# A helical minibinder for ribosomal protein uL10

The starting design is a 79-residue minibinder that lays two helices, joined by a short loop, against a mostly helical surface of large ribosomal subunit protein uL10 from Clostridia.

Target sequence: MGLARAQKQEIVAELKEKLREAKAVFVADHTGIPVAQLTELRRRLRSNQSQLKVAKNTLIRIAAQEVGLEELVPFLKGPVSLAFSFADPAVTAKILADFNKEYKLLEIKGGVLGKKALTPDQVKALADLPPYEVLIGKVVGGMKAPLYGLVGILSGPIRKLVYALEAIREKQASAP

Starting design: DEERLRELQRVMRALQRFHRQIKRLIAEADELERDSPKGRAEVQNLKRALYALLAKAEVFMDIVEIPQQKARAAIAAAQ

Predicted complex (target, then binder):
């Protein structure tokens, strides 16, 4: 049993520990990101009880399967990095989404919230939530305002899309 | 306790209503695309926005379900 095998076993053990502890895990491709920008991403994540980790897909797959997180496996295509969220999945998702907008080099491939797989659009949607831990804590404490916030986030865009659809319908109806 | 569940149920019903409305708009967009090939790019942009909003509604419903289940369990344990 060589040194490389022992190193792989240690990496898998570390990944398993993080996968068990994390409330969410996001999958991103950071290929082509300069070291300075990647260092900044790591700093933002560390400041918000999150961690970015790069590992070979075969090792991630082993760890995910051993902790029963099969939902992560389909995302392990090509070079990936994992963003572990230990406290607030919405905050971690927002850091990734903001970084993607700011630098345009980070590709969000998806994620897992608890045991549920999320598409890239769903990860971005999670970023728009009020802080998840604060939201859940306030709901348990009987506060109503954070819940109304969720409804409000949806109602405006729905109205705008209804108007857009009608505009297209009328344009098509009057175009020969 | 029961007031908390009613609030969570009210929010869930609103989210479910929006989810259904978004799905209807997607179906209407599909009809526009089939009925007239002109403006296909505009319809495709609209559909992308609708699917992004659908994903948001689905995530929000998942988030609300957790405290809703906890509230139901607490009420059942009390009586």
């Amino acid at each position: 049993m060589g040194l490389a095998r022992a190193q792989k076993q240690e990496i898998v053990a570390e990944l398993k520990e993080k996968l068990r502890e994390a409330k969410a895990v996001f999958v991103a491709d950071h290929t082509g990101i300069p070291v300075a920008q990647l260092t900044e991403l790591r700093r933002r994540l560390r400041s918000n009880q999150s961690q970015l980790k790069v590992a070979k897909n075969t090792l991630i797959r082993i760890a995910a399967q051993e902790v029963g997180l099969e939902e992560l496996v389909p995302f392990l295509k090509g070079p990936v990095s994992l963003a572990f969220s230990f406290a607030d999945p919405a905050v971690t998702a927002k850091i990734l989404a903001d970084f993607n907008k700011e630098y345009k080099l980070l590709e969000i491939k998806g994620g897992v919230l608890g045991k549920k797989a999320l598409t890239p659009d769903q990860v971005k949607a999670l970023a728009d939530l009020p802080p998840y831990e604060v939201l859940i804590g306030k709901v348990v404490g009987g506060m109503k305002a954070p819940l109304y916030g969720l409804v409000g986030i949806l109602s405006g865009p729905i109205r705008k899309l209804v108007y857009a659809l009608e505009a297209i319908r009328e344009k098509q109806a009057s175009a020969p | 306790d029961e007031e908390r569940l009613r609030e969570l149920q009210r929010v869930m019903r609103a989210l479910q209503r929006f989810h259904r409305q978004i799905k209807r708009l997607i179906a209407e967009a599909d009809e526009l695309e089939r009925d007239s090939p002109k403006g296909r790019a505009e319809v495709q942009n609209l559909k992308r926005a609708l699917y992004a909003l659908l994903a948001k509604a689905e995530v929000f419903m998942d988030i609300v379900e957790i405290p809703q289940q906890k509230a139901r369990a607490a009420i059942a344990a009390a009586q």

Both binder helices flank a largely nonpolar stretch of the target running from L147 to Q172, and the second also reaches the region from K116 to I136. Throughout, residues numbered above 100 belong to the target and all others to the binder. Every structure and outcome here is a computed prediction, untested by experiment.

## Along the central target helix

What does F18Q do to the starting design, where the phenylalanine lies against V151, L154, S155 and I158?

Prediction: The modelled interface improves, and this design becomes the running best. Q18 keeps the nonpolar neighbours and hydrogen-bonds to S155 and the backbone of V151, while binder L15 gains contact with L150 and V151. The amide probably satisfies polar groups that a phenyl ring cannot.

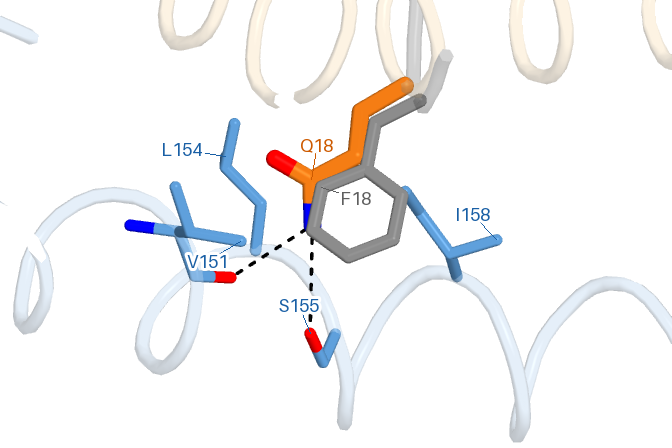
F18Q, with the old side chain in gray, the new in orange, and target V151, L154, S155 and I158 in blue. In every panel, a dashed line is a polar contact in that particular model; the description keeps to bonds found in a majority of the models.

What follows from A29L with L53I, given that A29 grazes L165 and L53 nestles among L154, P157 and I158?

Prediction: There is a large predicted loss, and neither substitution is kept. The binder can no longer be placed reliably. Crowding at position 29 or isoleucine's branching near the backbone could be responsible, but the two cannot be separated.

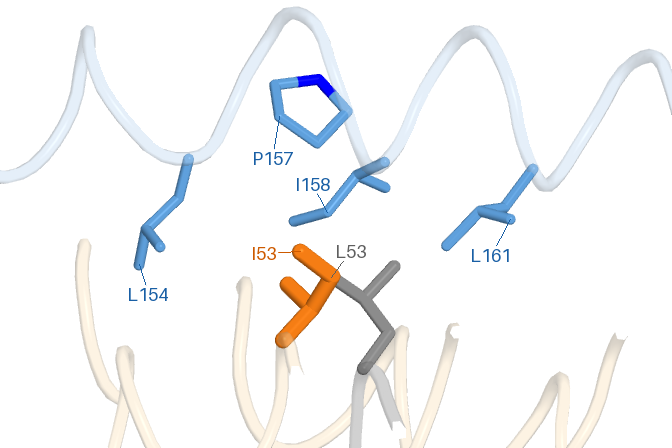
L53I beside target L154, P157, I158 and L161.

How does L50V fare, shortening a leucine that rests on L161?

Prediction: Predicted affinity falls steeply, so L50 stays. No trustworthy arrangement emerges to explain why. Valine branches close to the backbone and suits helices less well, which may disturb the binder's shape.

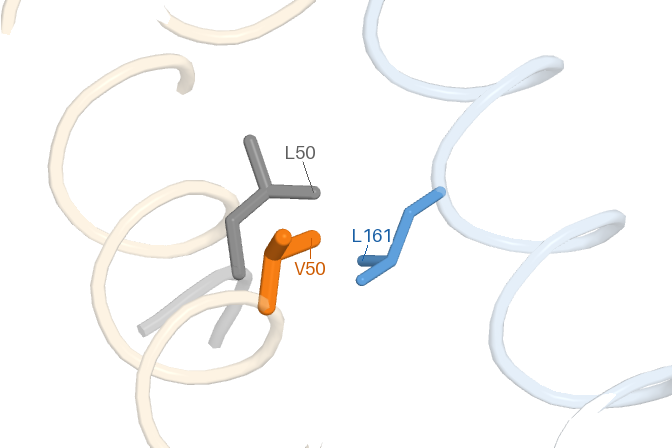
L50V near target L161, with the variant laid onto the earlier design's pose.

## The flanks of the interface

What if A14K, at an alanine touching V151, is paired with V59A, at a valine against Q122 and L126?

Prediction: The design is inferior by the score and is set aside. K14 reaches Y148 as well as V151, while A59 loses L126 and only skims Q122. Lost packing at position 59 is a plausible cause, though the new charge may also matter.

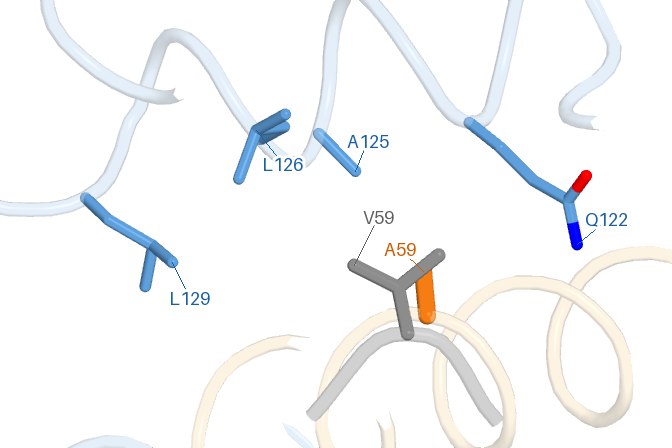
V59A among target Q122, A125, L126 and L129.

L32 sits against L165 and R169 near the end of the first helix, so what does L32F change?

Prediction: The predicted effect is negative, and leucine remains. F32 keeps R169 but trades L165 for I168 and Q172. The rigid ring may fit this spot less comfortably than leucine, despite its longer reach.

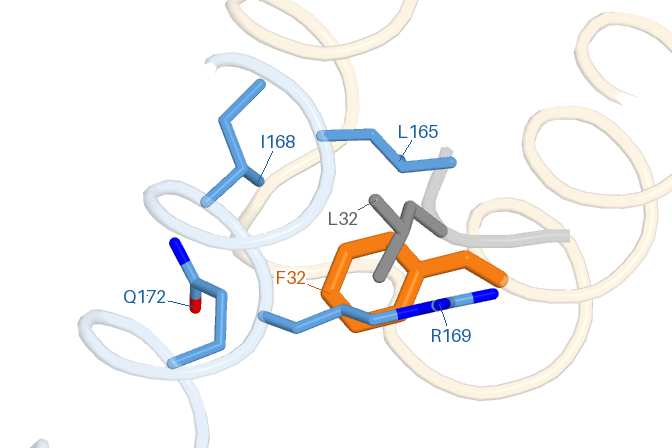
L32F with target L165, I168, R169 and Q172.

What happens when A14L alone enlarges the alanine beside V151?

Prediction: Predicted affinity is essentially unchanged, and the running best keeps A14. Leucine adds contact with Y148, as lysine does, so merely reaching that tyrosine seems to be worth little.

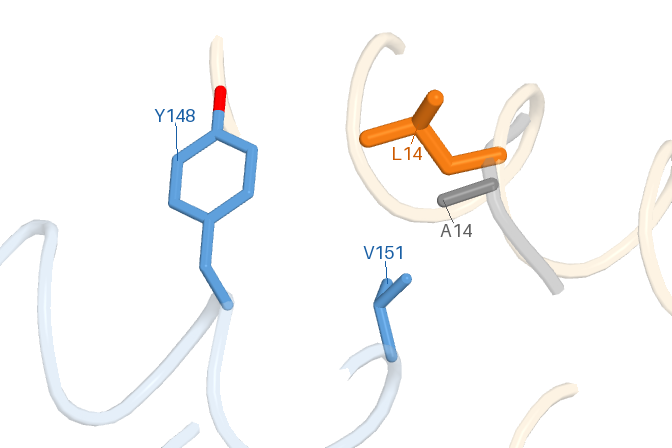
A14L next to target Y148 and V151.

## Around target L161 to R169

How does E28D affect a glutamate that leans on L165, lies near the like-charged E166 and forms a salt bridge with R169?

Prediction: The modelled interface deteriorates, so E28 is retained. D28 still touches L165 and avoids E166, but the salt bridge is gone. Aspartate, one carbon shorter, is probably unable to bring its charge close enough to R169.

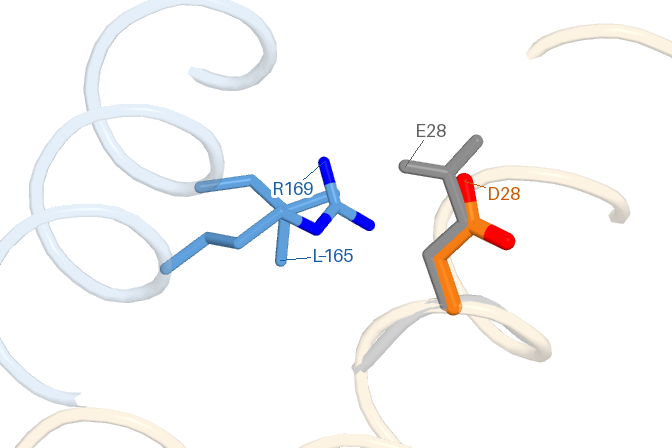
E28D by target L165 and R169, with the old binder laid onto the new pose.

What comes of L50A, which trims away most of the side chain resting on L161?

Prediction: The predicted effect is neutral, and the running best stands. A50 only brushes L161, and binder A49 and S36 lose their contacts with L161 and Q172, respectively. Since alanine is tolerated, the loss with valine likely reflects branching or weaker helix preference more than missing bulk.

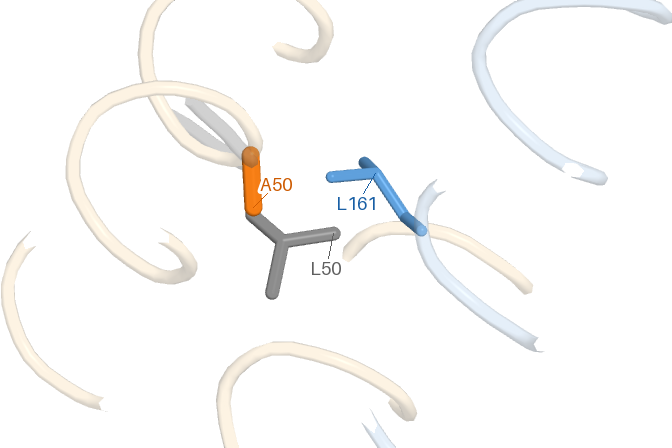
L50A opposite target L161.

Where L25 meets V162, what is the result of L25F?

Prediction: This design is far inferior by the score, and L25 stays. Its placement on the target is too uncertain for contacts to be read. One possibility is that the broad ring cannot fit between closely packed helices.

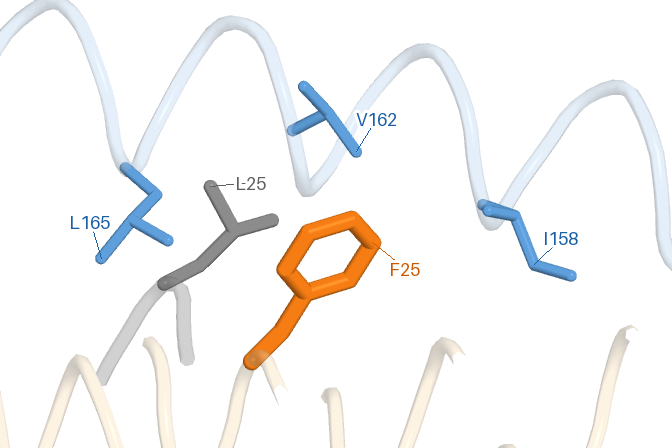
L25F facing target I158, V162 and L165.

## From the target's strand to K144

What does D62T do to an aspartate that lies against K116 and forms a salt bridge with it?

Prediction: Predicted affinity rises, and T62 joins Q18 in the running best. Threonine gives up the salt bridge but touches both L113 and K116; elsewhere, binder L8 leaves L147. Threonine's methyl group may suit this partly nonpolar strand better than a carboxylate does.

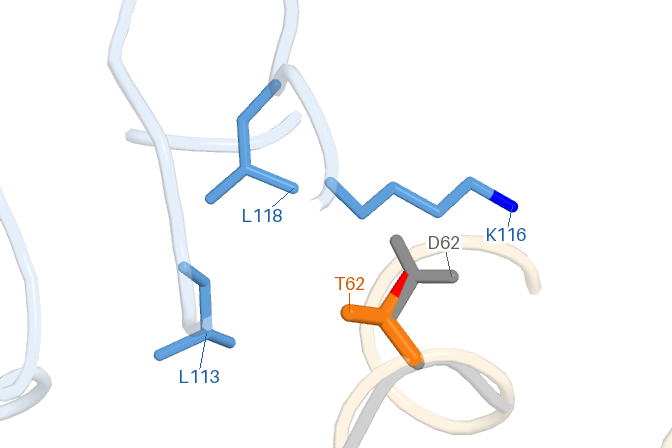
D62T alongside target L113, K116 and L118.

With E7 lying against K144, how does the design respond to E7Q?

Prediction: It is about level by the score, and the substitution is not carried forward. Q7 exchanges the K144 contact for a hydrogen bond to the backbone of G142, apparently an even trade.

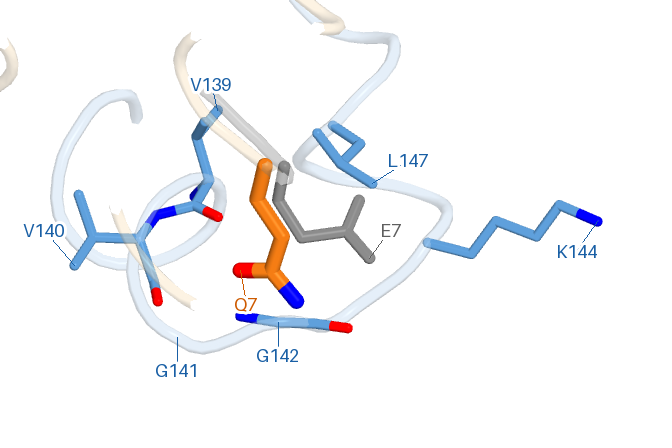
E7Q near target G142, K144 and L147.

What about A55G with E65S, where A55 touches D121 and Q122 and E65 just reaches K116?

Prediction: The pair brings a predicted loss and is dropped. The G55 backbone hydrogen-bonds to Q122, and S65 has no lasting partner on the target. Binder E58 gains a salt bridge with K116, while E28 slips off L165. Glycine and serine both favor helices less than the residues they replace, so the second helix may loosen.

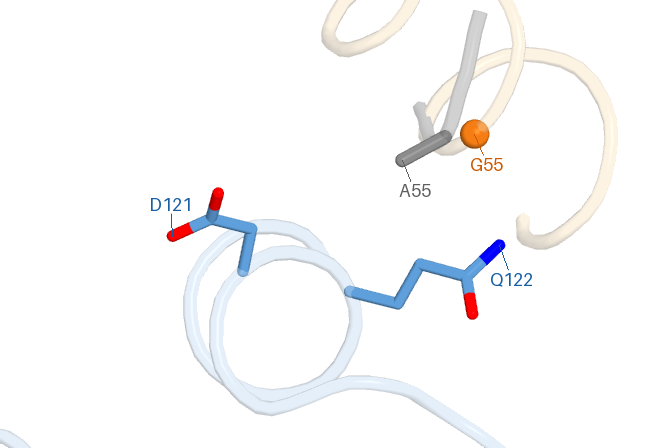
A55G beside target D121 and Q122.

P67 touches I136 from within the second helix, so what does P67E bring?

Prediction: The predicted effect is positive, and E67 enters the running best. It still touches I136, while binder L8 regains L147, L53 loses L154 and K56 loses A125. These contacts do not explain the gain. Replacing proline, which lacks the backbone NH used in helical hydrogen bonds, probably steadies the helix.

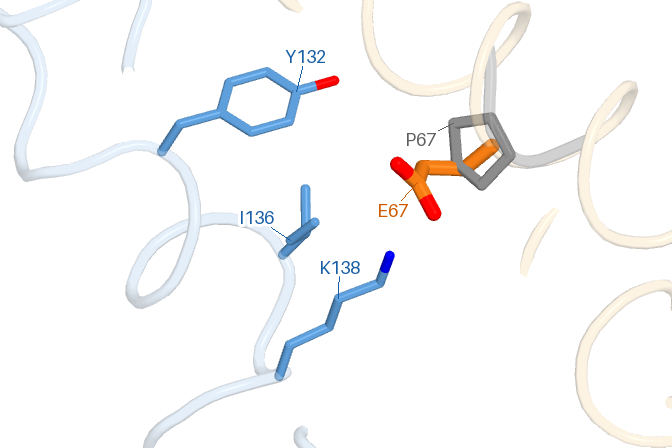
P67E with target Y132, I136 and K138.

## The binder's loop and helical faces

What happens when G39Y, at a loop glycine with no stable target partner, accompanies F60L, at a ring touching L129, L150, I153 and L154?

Prediction: Together they give a predicted gain, and both are carried forward. Y39 lies against I168, K171 and Q172, and L60 keeps all the ring's partners except L150. Among other shifts, binder S36 hydrogen-bonds to Q172 and L53 regains L154, while L32 leaves L165 and L46 leaves I168. Tyrosine may anchor the loop and leucine may ease packing, but neither can be credited alone.

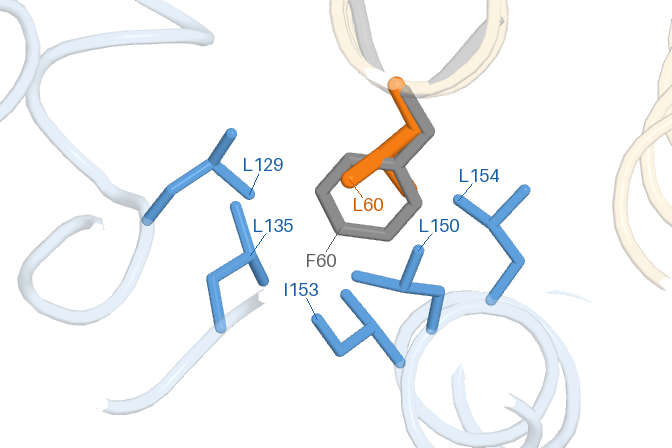
F60L among target L129, L135, L150, I153 and L154.

How does L15I fare, reshaping a leucine in contact with V151?

Prediction: The modelled interface is no better or worse, and L15 remains. I15 makes only glancing contact with L150, V151 and L154, suggesting that close packing here is not critical.

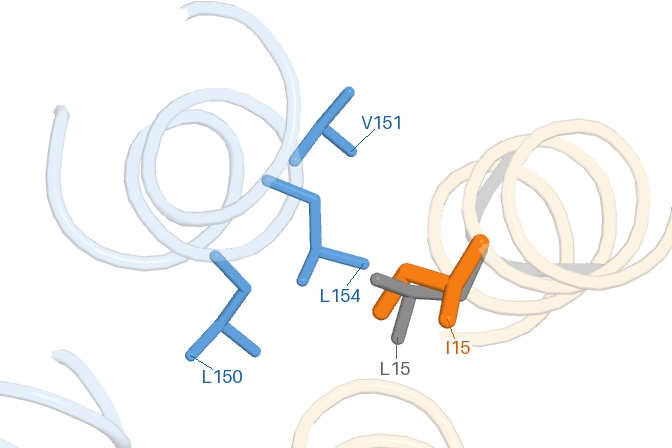
L15I near target L150, V151 and L154.

What results from E7W with L32S, now that E7 rests on L147 and L32 on I168 and R169?

Prediction: Predicted affinity falls, leaving the running best unchanged. W7 still touches only L147. S32 swaps its packing for hydrogen bonds to Q172, while binder S36 loses its own bond to Q172 and Y39 loses I168. Disruption around the loop is a likely cause, though a cost from tryptophan cannot be excluded.

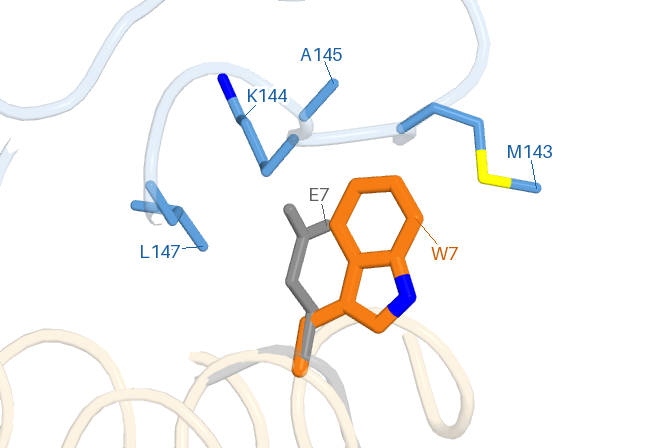
E7W by target M143, K144, A145 and L147.

## The whole interface

The best design overall carries F18Q, G39Y, F60L, D62T and P67E. It is far superior to the start by the score, and its interface is modelled with confidence.

Final design: DEERLRELQRVMRALQRQHRQIKRLIAEADELERDSPKYRAEVQNLKRALYALLAKAEVLMTIVEIEQQKARAAIAAAQ

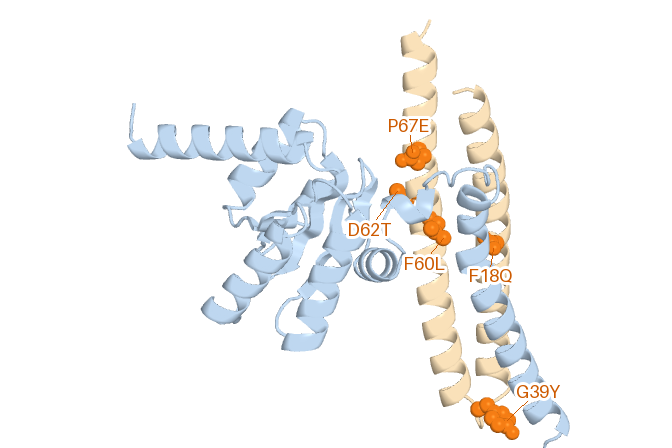
The final complex, with the target in pale blue, the binder in pale orange and side chains that differ from the start as orange spheres.

## What this target wants from a binder

The predictions favor an aliphatic core, with binder I22, L25, L46, L53 and L60 lining the target from I153 to L165, and V59 covering L126. Polar side chains are favored where they reach a partner: glutamine at 18 for S155 and the V151 backbone, and glutamate at 28 for R169. Toward the edges, the preferred residues are leucine at 32, threonine at 62 against L113 and K116, and glutamate in place of proline at 67. Tyrosine at 39 and leucine at 60 are supported only as a pair.

The predictions argue against phenylalanine at 25 or 32, valine at 50 and aspartate at 28. They also disfavor the combinations A29L with L53I, A14K with V59A, A55G with E65S, and E7W with L32S. Glutamine at 7, leucine at 14, isoleucine at 15 and alanine at 50 are each expected to make little difference.